Reading a nanobody's interface with a putative gamma-glutamylcyclotransferase

The starting design is a nanobody set against a putative gamma-glutamylcyclotransferase from Verrucomicrobiae. All structures and outcomes here come from computer prediction, with nothing measured in a lab.

Target sequence: MNLFAYGTLLVPEIWELVTGCSVPELEAEIRGFEIRRVKGGDFPVIFESENPDAVVPGRVFRDLNQKTIARLDTYEDTFYERIDVRADLKAGGGEIECQTYAVPVSEAMRISAGETWTLEWFKNHAFEAYLSRLQGWRENE

Starting nanobody: QVQLVESGGGLVQAGGSLRLSCAASGFTFERYNTAWYRQAPGKEREWVAAIDYIKQFIKYADSVKGRFTISRDNAKNTVYLQMNSLKPEDTAVYYCYVRSRTNYWGQGTQVTVSA

Predicted complex (target, then binder):
Amino acid sequence: MNLFAYGTLLVPEIWELVTGCSVPELEAEIRGFEIRRVKGGDFPVIFESENPDAVVPGRVFRDLNQKTIARLDTYEDTFYERIDVRADLKAGGGEIECQTYAVPVSEAMRISAGETWTLEWFKNHAFEAYLSRLQGWRENE
Amino acid sequence: QVQLVESGGGLVQAGGSLRLSCAASGFTFERYNTAWYRQAPGKEREWVAAIDYIKQFIKYADSVKGRFTISRDNAKNTVYLQMNSLKPEDTAVYYCYVRSRTNYWGQGTQVTVSA
């Protein structure tokens, strides 16, 4: 299974703590989705956009086994729905079928802060505290 | 011994309120994802509300948004569910749940909402 990631999983330290593995990864984007920061949170959601040309940048993590998928599902918990998407690979690599973690539009409208989320913002404002909580969570698991 | 004990259930008229409590022993809620589930007669157990520790975020099922509030008191090692504007369709056994290596379930507390 291939996963399109757009949020906290893009940080190598977080990916490694969650999955415990390294897999081939490719720069990519998905179309027809929007990304927003969650109100009161330091993480994002994506949801289907009314604009089919809307783009969410991210990466495709390739060839995930069932153990890795189960760890990702545990990390994302019941907050997200894992859905099928097609990602456009950078540098003319075509399209790839993958899955991603998204929320319904109605949920996004209720929980969104109305502002976009960026990896740069996360790294500068939230990463250290987030990583500390994740390390504590992993020690209990 | 890990134990989760729910309390605060009972019979209430529609439009009323109840506050459920889930006290833990044998472990500490602070670093765990915790949730409330419910099961109505003849139905599958369904998720109601959750606290995600890593994301520090609270999420609700659509059917209870705006009426129910989940909270946690780490000093008392207790998770709460404040249920307002109760409807007959909220009638169920409510379970406290903790996600870990071994998923922990409470014994459940009955909530009955009369018309």
């Amino acid at each position: 299974m291939n996963l399109f990631a757009y949020g906290t999983l893009l940080v190598p330290e977080i990916w490694e703590l969650v999955t415990g593995c390294s897999v081939p990864e490719l720069e990519a984007e998905i179309r027809g989705f929007e990304i927003r920061r969650v109100k009161g949170g330091d993480f994002p959601v994506i949801f289907e956009s009314e604009n089919p040309d809307a783009v969410v940048p991210g990466r495709v993590f390739r060839d995930l086994n069932q153990k890795t998928i189960a760890r990702l599902d545990t990390y994302e918990d019941t907050f997200y729905e894992r859905i099928d998407v097609r990602a456009d690979l950078k540098a003319g690599g075509g399209e790839i079928e993958c899955q991603t973690y998204a929320v319904p539009v109605s949920e996004a409208m209720r929980i969104s802060a109305g502002e976009t989320w960026t990896l740069e913002w996360f790294k500068n404002h939230a990463f250290e505290a987030y990583l500390s909580r994740l390390q504590g969570w992993r020690e209990n698991e | 011994q890990v134990q989760l004990v729910e309390s605060g259930g009972g019979l209430v008229q529609a439009g009323g309120s109840l506050r459920l409590s889930c006290a833990a022993s044998g472990f500490t809620f602070e670093r765990y994802n915790t949730a409330w589930y419910r099961q109505a007669p003849g139905k599958e157990r369904e998720w109601v509300a959750a606290i995600d520790y890593i994301k520090q975020f609270i999420k609700y099922a659509d059917s209870v948004k705006g009426r129910f509030t989940i909270s946690r008191d780490n000093a008392k090692n207790t998770v709460y569910l404040q249920m307002n504007s109760l409807k007959p369709e909220d009638t169920a056994v409510y379970y406290c749940y903790v996600r870990s290596r071994t998923n922990y379930w409470g014994q459940g507390t009955q909530v009955t909402v009369s018309a």

Numbering runs sequentially along each chain, without an antibody scheme. The binder's CDR2 loop (including positions 52 to 59) reaches a helical face of the target around Y130 and W137 and a loop patch around F43 and F79. CDR1 (around 31 to 34) lies by target N140 and D77, and CDR3 (around 99 to 101) by T74, D77 and E141. Substitutions are always in the binder, and the residues they touch are the target's.

What do I54V, K59Q and R99P do together? I54 rests against Y75, Y130, L134 and W137, K59 hydrogen-bonds to the backbone of T78 and F79, and R99 forms a salt bridge with D77. Predicted affinity is essentially unchanged, so the starting design stays. V54 loses only Y75, Q59 bonds to E107 instead, and P99 gives up the salt bridge, which suggests that bridge is dispensable.

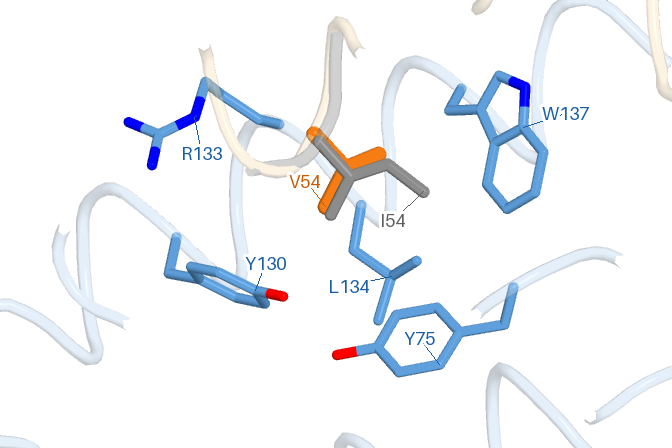
I54V beside target Y75, Y130, L134 and W137, with the old side chain gray, the new one orange and target residues blue. Dashes in these pictures mark polar contacts in a single prediction; the text counts only contacts that most of the models share.

How does a mutant with R31L, D52Y, I54N and F57Y fare? R31 contacts N140, D52 sits near the like-charged D77, I54 occupies its hydrophobic patch, and F57 lies against V38, F43, F79 and I111. The result is a predicted loss, and the mutant is dropped. It has no reliable pose, though polar asparagine plausibly suits I54's surroundings poorly.

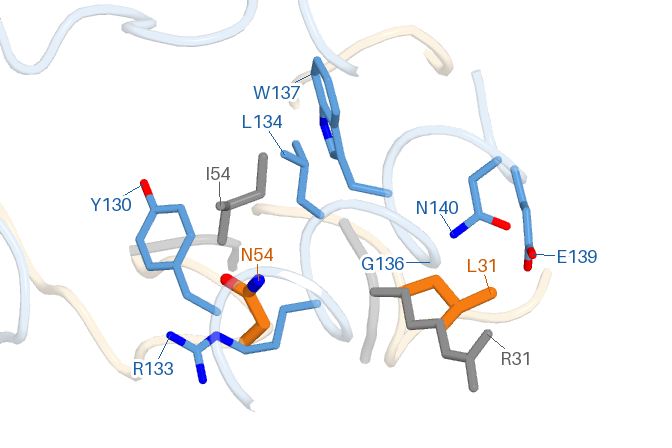
I54N and R31L overlaid on the earlier pose, near target L134, W137 and N140.

What about R31K, Y32L, D52N and I54V? R31 and Y32 both touch N140, while D52 faces D77 and I54 meets the helical face. This set is predicted to strengthen binding and becomes the best design so far. K31 touches G136 and N140, L32 keeps N140, and V54 holds Y130, L134 and W137. N52 hydrogen-bonds to D77. Trading repulsion for a hydrogen bond is a likely benefit, though no substitution is tested alone.

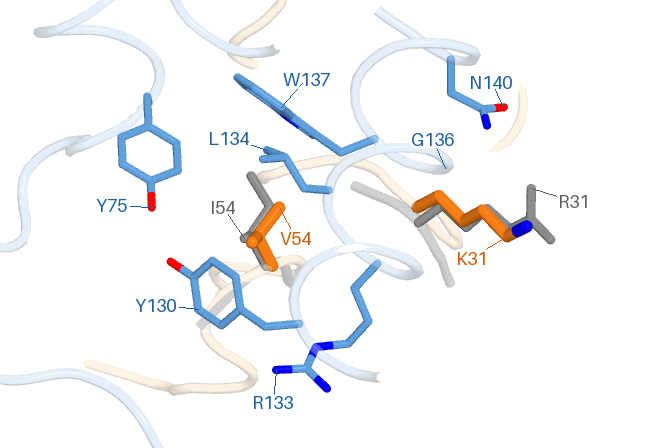
I54V and R31K with target Y130, L134, G136, W137 and N140.

What follows from K59N, S100Y and R101K? K59 bonds to the backbone of F79, and S100 and R101 lie against E141. Predicted affinity holds about level, and nothing is carried forward. N59 only grazes F79, while Y100 touches N140, K101 bonds to the backbone of E139 and N140, and R99 pairs with E141. The new CDR3 contacts may offset those lost.

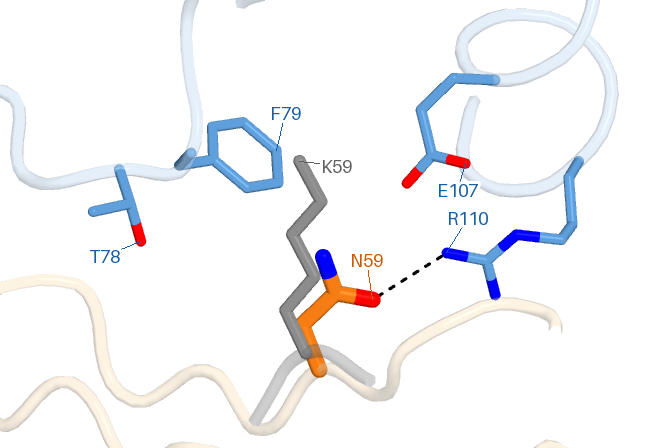
K59N near target T78, F79, E107 and R110.

How do V54E, K55Y, R99Q and R101Y compare? V54 sits among hydrophobic residues, R99 touches T74 and R101 touches E141. K55 lies along F43 and Y80, bonds to the backbone of Y75 and forms a salt bridge with E76. Predicted affinity decreases sharply, and the mutant is discarded. No dependable pose emerges, but burying a charge at 54 and removing one at 55 could both be costly.

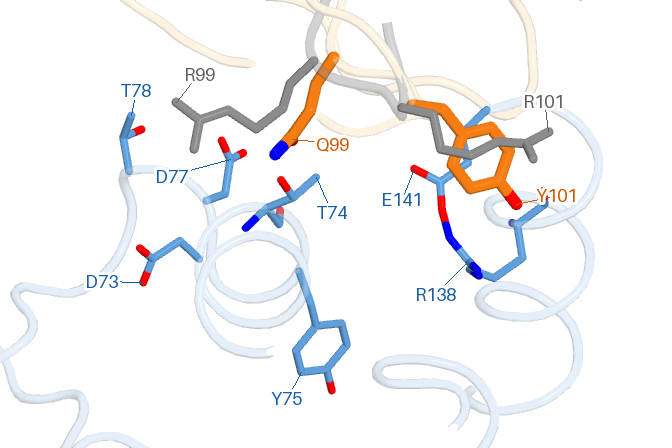
R101Y and R99Q overlaid on the earlier pose, near target T74, D77 and E141.

What happens with L32Y, N52L and V54L? L32 touches N140, N52 bonds to D77, and V54 meets Y130, L134 and W137. A predicted loss follows, so these are left behind. Y32 shifts to R138, L52 presses against D77 and F79, and L54 adds contact with Y75 and R133. Extra contact does not ensure a gain, perhaps because leucine at 52 covers an acid it cannot hydrogen-bond to.

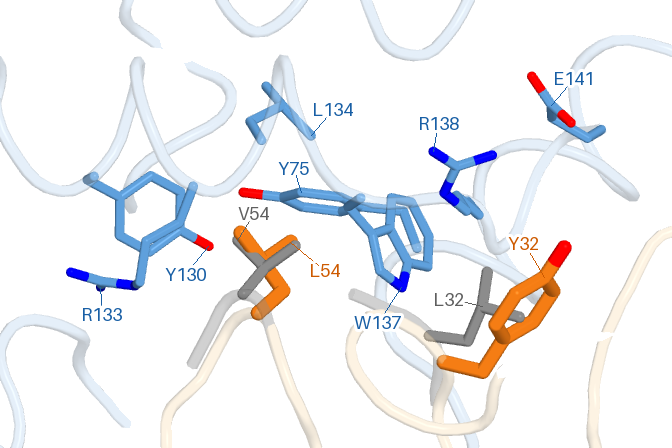
V54L and L32Y with target Y75, Y130, W137 and R138.

Where do V54M, R99Y and S100A lead? The old residues touch the helical face, T74 and E141, respectively. The mutant is predicted to weaken binding greatly and is not kept. Methionine is hydrophobic but may be too long for this spot, although without a credible pose the cause is unclear.

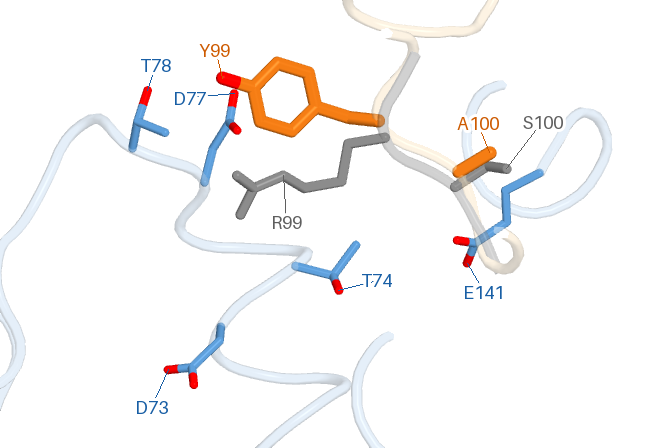
R99Y and S100A overlaid on the earlier pose, near target T74, D77 and E141.

What is the effect of K31W, N33R, F57M and R101Y? K31 touches G136 and N140, N33 brushes T74, D77 and W137, F57 covers V38, F43 and F79, and R101 bonds to the backbone of E141. A large predicted loss rules the mutant out. Its placement is uncertain, but added CDR1 bulk or the missing ring at 57 might be responsible.

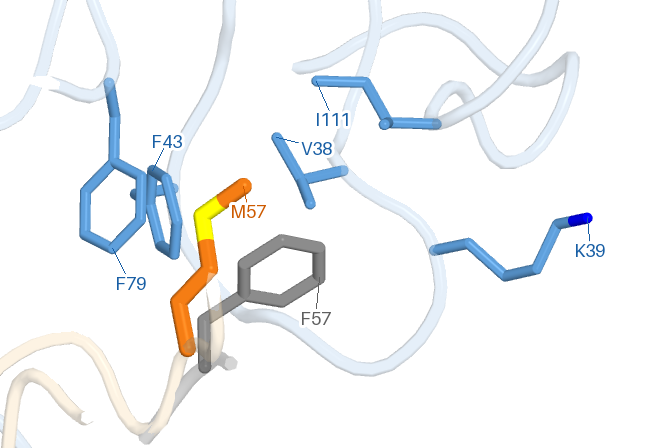
F57M beside target V38, F43, F79 and I111.

And Y53N, K55Y and F57W? Y53 leans on R133 and W137, K55 pairs with E76, and F57 covers the loop patch. Predicted affinity decreases steeply, leaving the best design so far unchanged. The model finds no convincing pose. Tyrosine cannot replace lysine's charge, and tryptophan may crowd the patch.

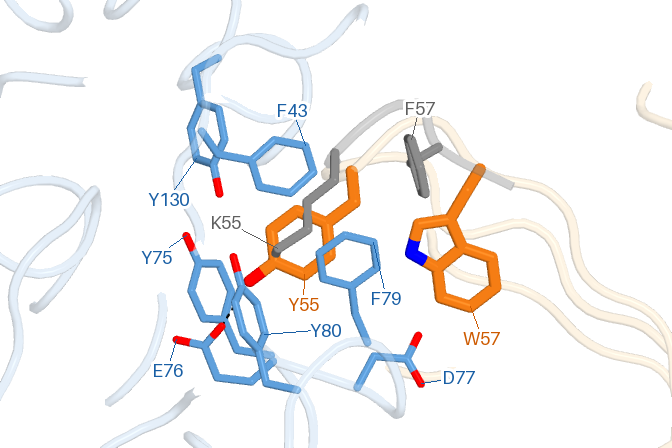
K55Y and F57W with target F43, E76, F79 and Y80.

How does the combination of K31Q, K55Y and R99Y turn out? K31 touches G136 and N140, K55 engages Y75 and E76, and R99 touches T74. It brings a large predicted loss and is set aside. There is no trustworthy pose, and both tyrosines have appeared in earlier losses, so either could contribute.

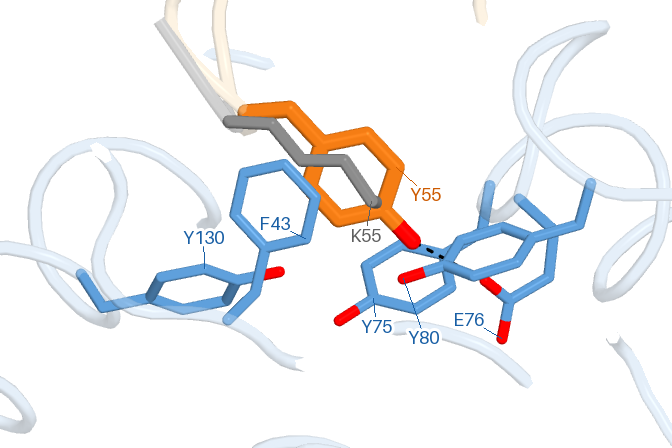
K55Y among target F43, Y75, E76 and Y80.

What comes of Y53I, K55R, F57E and S100T? Y53 contacts R133 and W137, K55 pairs with E76, F57 lies on the loop patch, and S100 touches E141. They are predicted to weaken binding severely, and none is retained. With the pose unresolved, one suspect is glutamate on a hydrophobic patch. Arginine preserves the charge at 55, but its broader tip may fit differently.

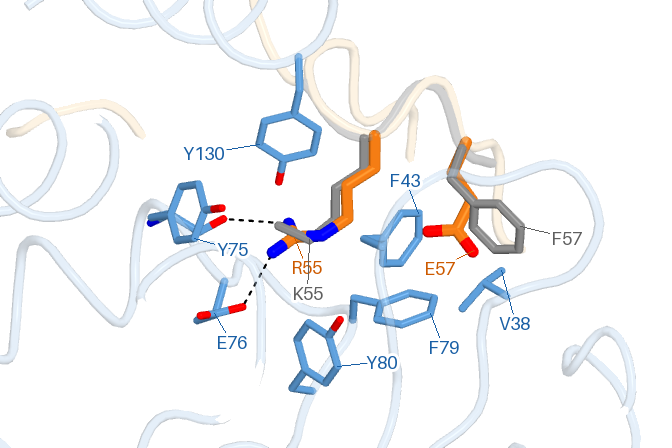
K55R and F57E with target V38, F43, E76 and F79.

What changes with F57Y, S100K and R101G? F57 meets V38, F43 and F79, while S100 and R101 contact E141. Predicted affinity increases, making this the best design so far. Y57 keeps all three partners, K100 bonds to the backbone of N140, and G101 scarcely reaches E141. The new bond or a more flexible loop may help. F57Y also appeared in an earlier loss, so its own contribution is uncertain.

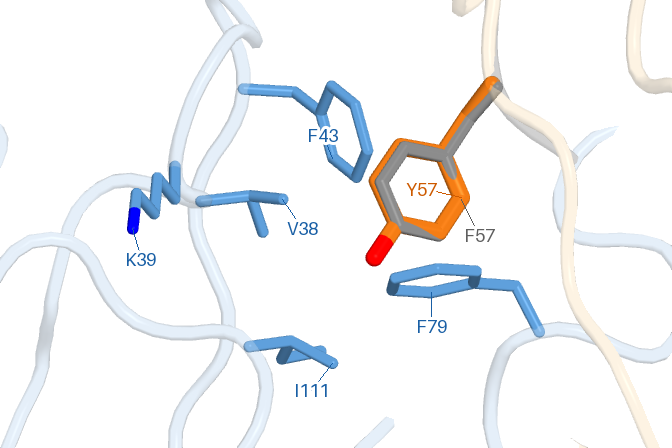
F57Y against target V38, F43, F79 and I111.

How do Y53Q, V54T, K55Y and Y57K perform? Y53 and V54 meet the helical face, K55 pairs with E76, and Y57 covers the loop patch. The predicted loss is large, and the mutant is dropped. No firm pose is found, possibly because both hydrophobic contacts turn more polar as the salt bridge disappears.

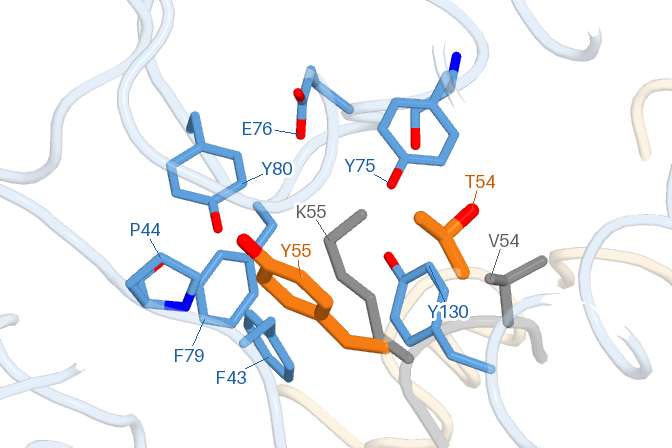
K55Y and V54T overlaid on the earlier pose, near target F43, Y75, E76 and Y130.

What do N33Q, Y53D and K55F bring? N33 lightly touches D77 and W137, Y53 rests on R133 and W137, and K55 binds Y75 and E76. Predicted affinity decreases markedly, so none is adopted. The pose is again unreliable, but phenylalanine can form neither of lysine's polar bonds, and aspartate is probably a poor partner for W137.

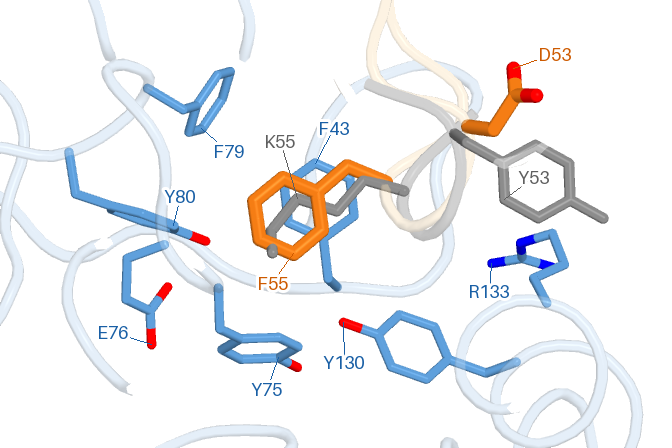
K55F and Y53D with target F43, E76, Y80 and R133.

What about T34M, Y53V and Q56L? T34 has no consistent target contact, Y53 touches R133 and W137, and Q56 touches R133. The three give a predicted gain and are carried forward. V53 keeps W137, L56 lies against R133, M34 still has no regular partner, and binder T28 gains a hydrogen bond to N140. Compact nonpolar side chains may suit W137 and the stem of R133, though M34 could also help indirectly.

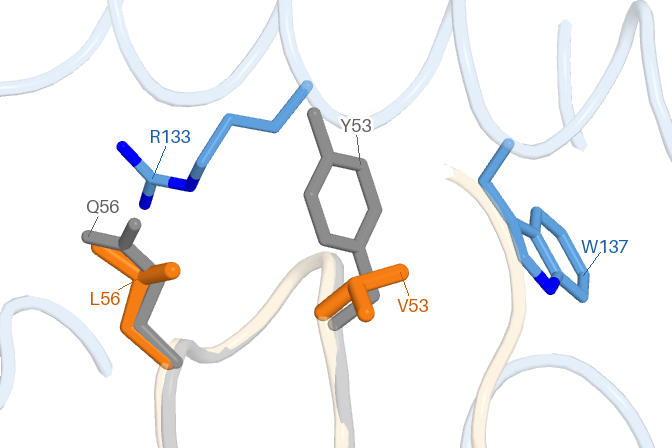
Y53V and Q56L beside target R133 and W137.

That mutant is the best overall, with a large predicted gain over the start and an interface modelled with moderate confidence. It carries R31K, Y32L, T34M, D52N, Y53V, I54V, Q56L, F57Y, S100K and R101G.

Final nanobody: QVQLVESGGGLVQAGGSLRLSCAASGFTFEKLNMAWYRQAPGKEREWVAAINVVKLYIKYADSVKGRFTISRDNAKNTVYLQMNSLKPEDTAVYYCYVRKGTNYWGQGTQVTVSA

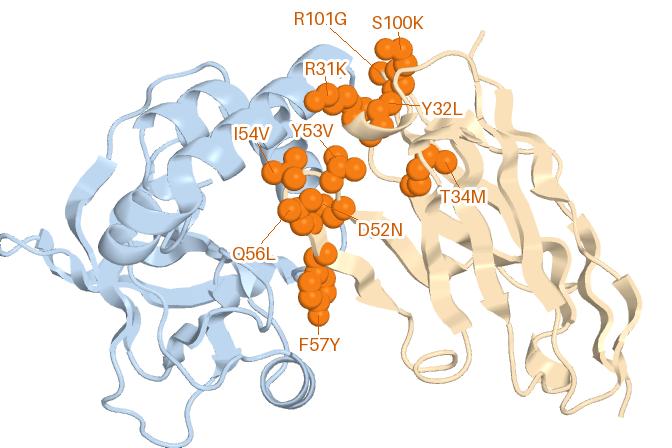
The final complex, with the target pale blue, the binder pale orange and side chains that differ from the start as orange spheres.

The predictions favor a binder anchored by CDR2, although every lesson comes from grouped substitutions. They favor compact hydrophobic residues at 53, 54 and 56 against target Y130, R133, L134 and W137, and tyrosine or phenylalanine at 57 over V38, F43 and F79. Asparagine at 52 suits D77, and lysine at 55 suits E76 and the backbone of Y75. Around N140, they favor hydrogen bonds from T28 and K100, with K31 and L32 alongside, while position 59 appears more forgiving.

They argue against an acid or a nonpolar residue facing D77 at 52, polar or longer residues at 54, a charge at 57, and tyrosine at 99 or 101. Above all, they favor keeping K55, since every mutant that replaces it shows a large predicted loss.